Q: What chemical problem does this site pose for a binder?

A: The target, a PaaI family thioesterase from unclassified Candidatus Bipolaricaulota, presents arginines interspersed with hydrophobic side chains. Each arginine has a positive tip on a hydrocarbon stem, so a binder faces charged and nonpolar surface together. Every structure and binding outcome here is computed, not measured.

Q: The target sequence is: MGTGKELPRYPGCFVCGNRKENPLALGLSFVLEDGMVRAPFTPQREHAGYPGIVHGGIITSLLDEASIWAASAAAQAFCVTHSLKVKFLRPARVGEPLTVLAQMEGRQGRLLLVRARVETGEGQVLAQSQGSFLPRFRREWIRLVGPSERRGCHGAQGGEDRKAG

The starting minibinder, of 80 residues, is: NKEEEERKAVLDFMRELINDAIKVIKKKKKKKGKEKIVKEFEKVLKELRKLFKEAEKTEDVDEAARLQEELQDLYPENFL

Structure prediction before any mutation:
Amino acid sequence: MGTGKELPRYPGCFVCGNRKENPLALGLSFVLEDGMVRAPFTPQREHAGYPGIVHGGIITSLLDEASIWAASAAAQAFCVTHSLKVKFLRPARVGEPLTVLAQMEGRQGRLLLVRARVETGEGQVLAQSQGSFLPRFRREWIRLVGPSERRGCHGAQGGEDRKAG
Amino acid sequence: NKEEEERKAVLDFMRELINDAIKVIKKKKKKKGKEKIVKEFEKVLKELRKLFKEAEKTEDVDEAARLQEELQDLYPENFL
């Protein structure tokens, strides 16, 4: 059983959104633990580029989204992508369970630097990225996730069901 | 309440952006040949402070959020 904090879904998001709201969403559910963001994902036939091989754009969206969550948690504000460099090391196969992982690497001024990777269940790295992210939406972060516990917060806060007593 | 917590978070974020802009301007002032760029950044900083003062006056969280977005839109990439 994981001890990490489950991150909420951003409404309508292509990567982490609820498929009931966005039928095209990949549906990843992210967990944050000790500064590492991660999510499992098993690519489907609809995510292929060449037959049986996952499109590089799908892999990139996993890396980008995981990185945005890592940066956003550190900034306490949702970030937008400033830059993203991706290395595709081995093909990802349709039907192969994957894990995307991301964590903060550092800061450069206002930019948050994040490193991410996509692995197989056996830990083989299929792709990796380095990116920079700009904090932009503080209110949306407070509404959906809430302030940090180190600032006396009671967890994520937003328009979603955060009022459980 | 929830809206007041959101409003305070918005104001804090605007303050962070302004403080970061001040740091960038101070670093550029230390470099020779940057006087024109520093003048441009100081003009932008003045506008950022104006938006922040407007945001401090309102109790309406939607208006504060709009002013934060406007402040961030004025924030030039060169501050990055």

Is its F13T+L80M variant predicted to be the better binder?

A: No, predicted far worse, so the starting design remains the current lead. Binder F13, in helix 1, nestles against target A77, P135, R136 and R138, while the terminal L80 meets target L134. The variant cannot be placed reliably. Small, polar threonine probably cannot replace the ring, though either substitution could be responsible.

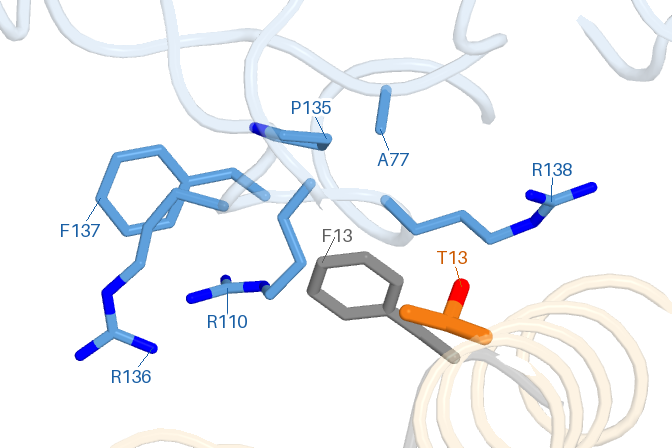
F13T beside target A77, P135, R136 and R138, with the old side chain gray, the new one orange and target residues blue. Each close-up shows one of several predicted models, with close polar atoms joined by dashes; the text goes by what most predictions agree on, which may be fewer bonds.

Q: Hypothetically, would L17K+Q72F make binding worse or better?

A: Far worse, by prediction, and both are dropped. Binder L17 lies against target R110, and Q72, in helix 3, hydrogen-bonds to the backbone of target P135. No dependable arrangement emerges afterward. Lysine may repel R110, and phenylalanine cannot make that hydrogen bond.

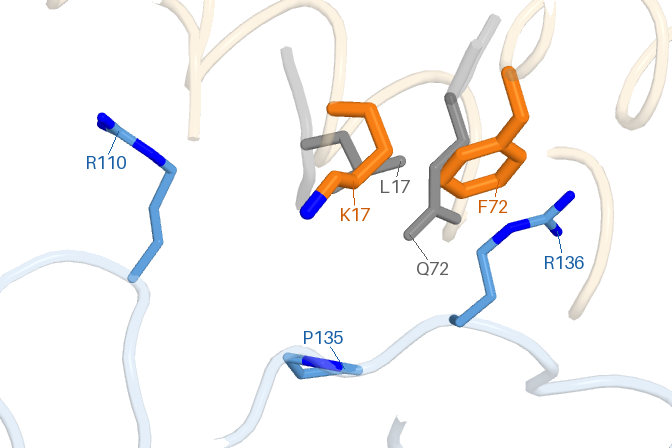
L17K+Q72F with target R110, P135 and R136.

Q: Is the interaction likely to be reinforced by Q72F+L80I?

A: No, likely left about as is, so neither stays. Binder F72 keeps contact with target R136 but loses the hydrogen bond, and binder D73 loses its salt bridge to R136. I80 reaches target L111 as well as L134, perhaps compensating. Since Q72F is tolerated here, L17K looks the likelier culprit in the previous step.

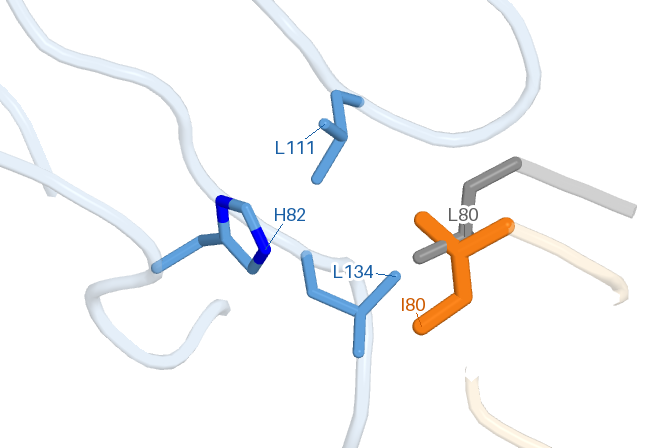
L80I with target H82, L111 and L134.

Q: Is the E5P+Q72E variant predicted to bind better?

A: No, predicted far worse, and it is set aside. Binder E5 only grazes target P147, but proline could distort helix 1. Glutamate at 72 cannot donate glutamine's hydrogen bond to the target backbone. With no trustworthy model of this complex, both explanations are inferences.

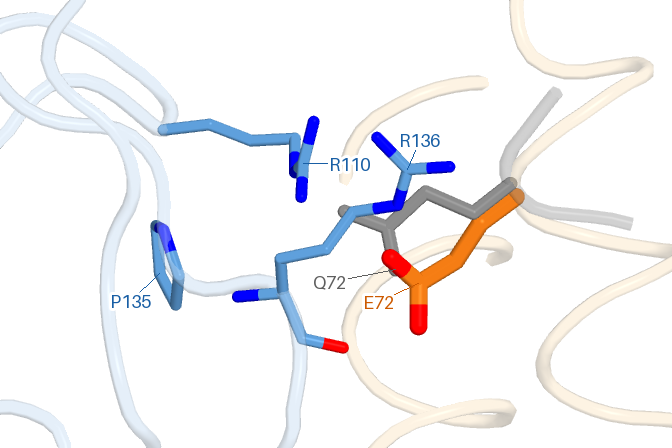
Q72E with target R110, P135 and R136.

Q: Would K2Q+L17I make binding worse or better?

A: Better, as modelled, and this becomes the current lead. Binder K2 has no stable contact, whereas Q2 brushes target I142 and R143. I17 rests on target R110 as leucine does. Removing a positive charge near arginines may help, but the two effects are not separated.

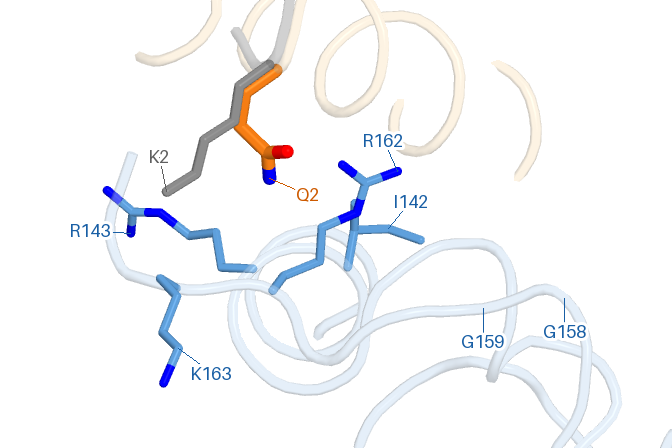
K2Q with target I142 and R143.

Q: Is E5L+A65V likely to reinforce the interaction?

A: Yes, likely reinforced, and both carry forward. In the current lead, E5 lies against target P147, and L5 adds target I142. In helix 3, A65 scarcely reaches target R139, while V65 sits against it. Both substitutions plausibly bury more nonpolar surface.

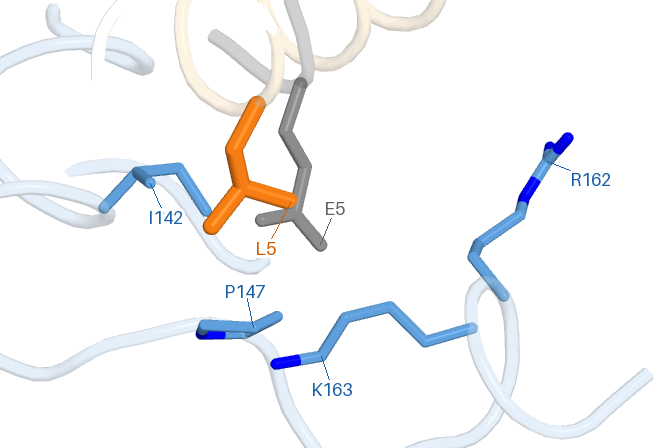
E5L with target I142 and P147.

Q: Is E6G+L80M predicted to give the better binder?

A: No, predicted far worse, and neither is kept. Binder E6 lies along target R139 and R143, and L80 meets target L111, but the variant finds no convincing placement. Glycine removes an acidic side chain and may loosen helix 1, although L80M could also contribute.

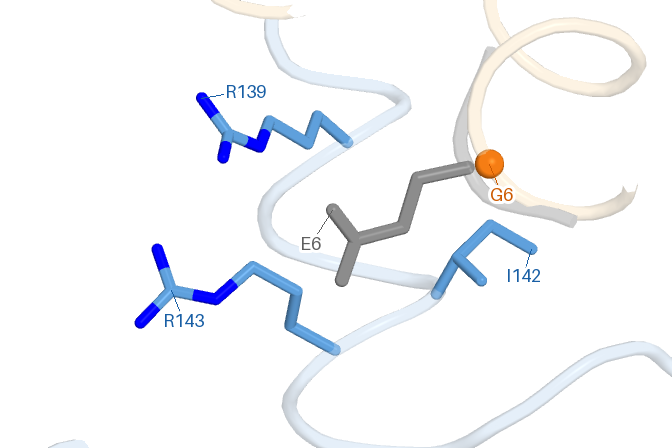
E6G laid onto the earlier design's pose, with target R139, I142 and R143.

Q: Hypothetically, would V24A+E69M weaken or improve binding?

A: It is predicted to improve it, and both join the current lead. Binder position 24 has no lasting target contact before or after. Neither does E69, but M69 reaches from helix 3 to target F137, and flexible methionine suits an aromatic face. Binder D20 also gains a salt bridge to target R110, and L80 gains contact with target L134. E69M is the more apparent explanation, though it is not isolated.

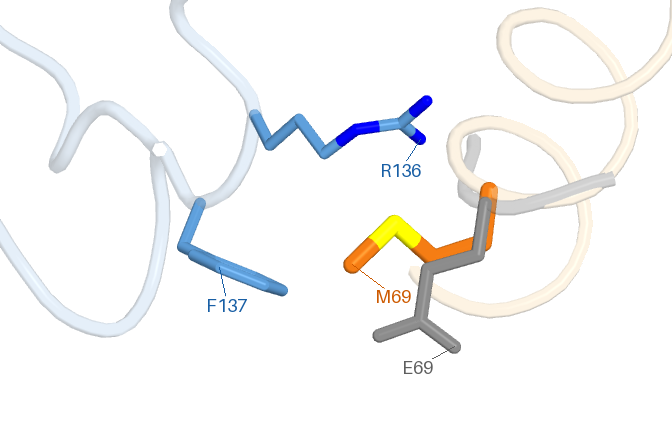
E69M with target R136 and F137.

Q: Is the interaction likely to be reinforced by E6D+V10I?

A: No, likely much undermined, so the current lead stands. Binder D6 keeps the salt bridge to target R143 but loses I142, while I10 engages target R139 more fully than valine. Binder L5 loses target I142 and P147, and A9 loses its backbone hydrogen bond to target R138. The shorter acid or bulkier isoleucine may shift helix 1.

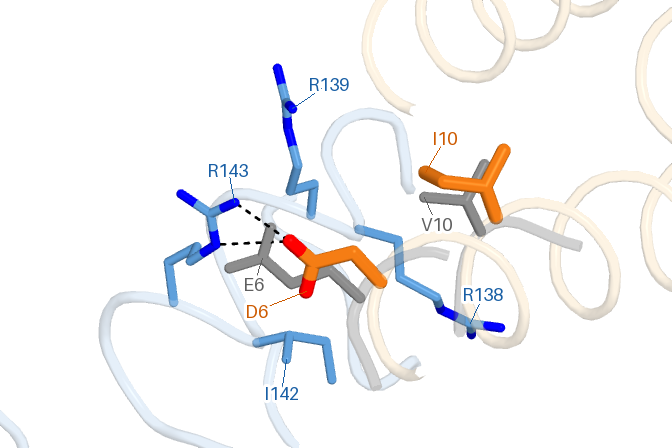
E6D+V10I with target R138, R139, I142 and R143.

Q: Is the F13W+Y75L variant predicted to be better?

A: No, predicted far worse, and it is discarded. Binder W13 keeps phenylalanine's partners, and loop residue L75 still meets target R110. Binder E3 gains a salt bridge to target R139, but I17 and D20 stop packing against R110, and A9 loses its hydrogen bond to target R138. The larger ring may displace the helix, or leucine may support R110 less well.

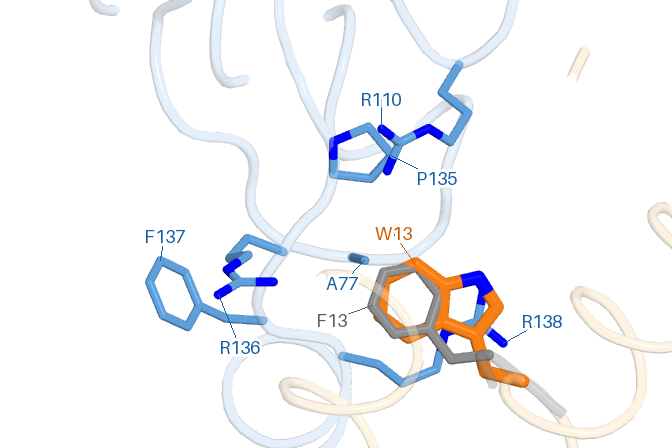
F13W with target A77, P135, R136 and R138.

Q: Would E6M+Y75V make binding worse or better?

A: Far worse in the prediction, so neither stays. Binder M6 still touches target R139 and R143 but loses the salt bridge and target I142. V75 no longer holds target R110. Binder L5 and A9 also lose I142, and L5 loses target P147. Both regions appear to suffer.

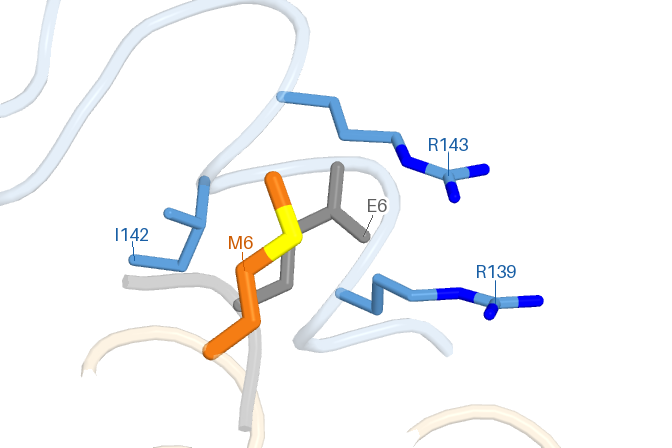
E6M with target R139, I142 and R143.

Q: Is F13I+E16G likely to strengthen the interaction?

A: No, likely severely weakened, and both are dropped. The binder gives up its F13 ring and E16's salt bridge to target R138, and glycine may destabilize the helix. No reliable complex is available to distinguish these causes.

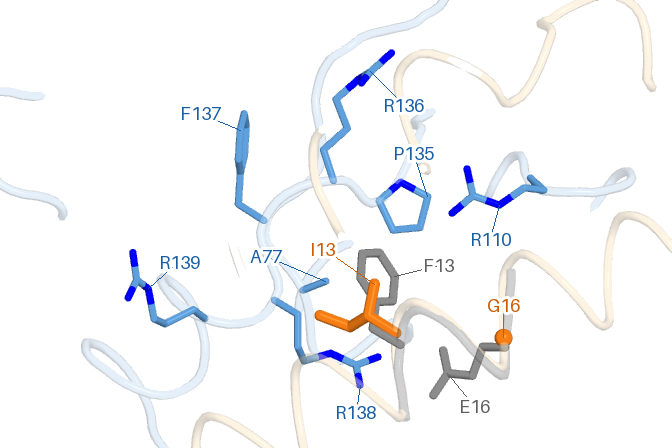
F13I+E16G laid onto the earlier design's pose, with target A77, P135, R136 and R138.

Q: Is the K28M+F52L variant predicted to bind better?

A: No, predicted comparable, and the current lead is unchanged. These binder positions, in helices 1 and 2, make no persistent target contact in either form, which fits the neutral result.

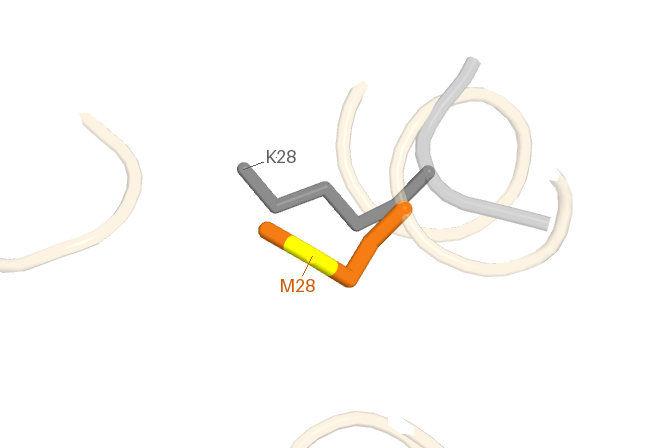
K28M, with no target residue close enough to draw.

Q: Hypothetically, would D12N+E16I make binding worse or better?

A: Far worse, as computed, and neither is kept. Binder position 12 only skims target R138 either way. I16 forfeits the salt bridge to R138, and binder L80 loses target L134. Removing two negative charges beside that arginine is a plausible cause.

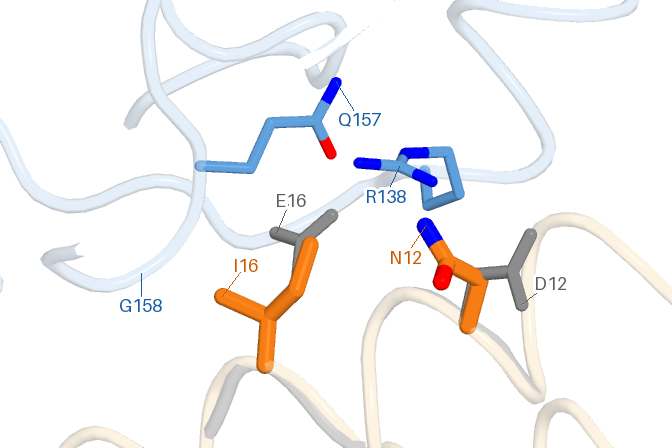
D12N+E16I near target R138, with the old binder laid onto the new pose.

Q: Is the interaction likely to be reinforced by F13W+E16V?

A: No, likely greatly undermined, so this step is not adopted. Binder W13 keeps target A77, P135 and R138 but loses R136, while V16 loses the R138 salt bridge and makes no consistent contact. Both changes could hurt.

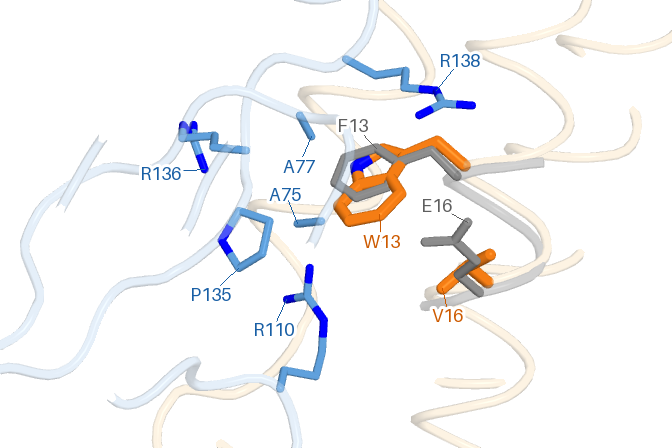
F13W+E16V with target A77, P135, R136 and R138.

Q: Which design is best overall?

A: The one carrying K2Q+E5L+L17I+V24A+A65V+E69M, predicted to bind far better than the start, with a confidently modelled interface. Its sequence is: NQEELERKAVLDFMREIINDAIKAIKKKKKKKGKEKIVKEFEKVLKELRKLFKEAEKTEDVDEAVRLQMELQDLYPENFL

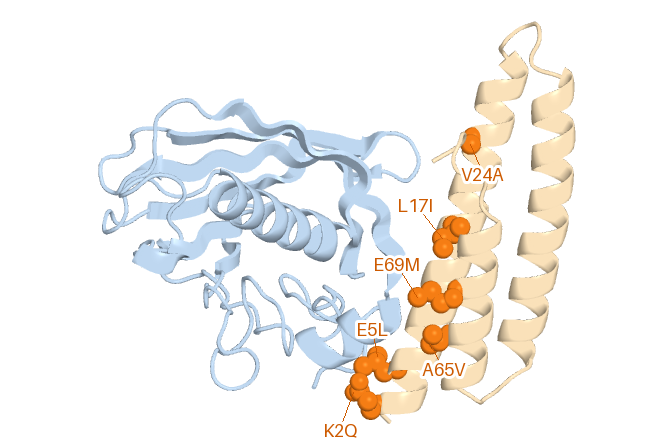
The final complex, with the target pale blue, the binder pale orange and side chains that differ from the start as orange spheres.

Q: What does this target want from a binder?

A: The predictions favor acids facing its arginines: binder E6 with target R143, E16 with R138, D20 with R110, D62 with R139 and D73 with R136. Binder Q68 and Q72 add hydrogen bonds to the target backbone.

They also favor fitted nonpolar contacts: binder F13 against target A77, P135, R136 and R138, L5 and A9 against I142, I17 and Y75 against R110, V65 against R139, M69 against F137, and L80 against L111 and L134.

They disfavor shortening or neutralizing binder E6, removing the charge at 16, replacing F13 with smaller or larger side chains, placing lysine beside target R110, and putting proline or glycine in helix 1. Because the substitutions come in pairs, each single-position preference remains an inference.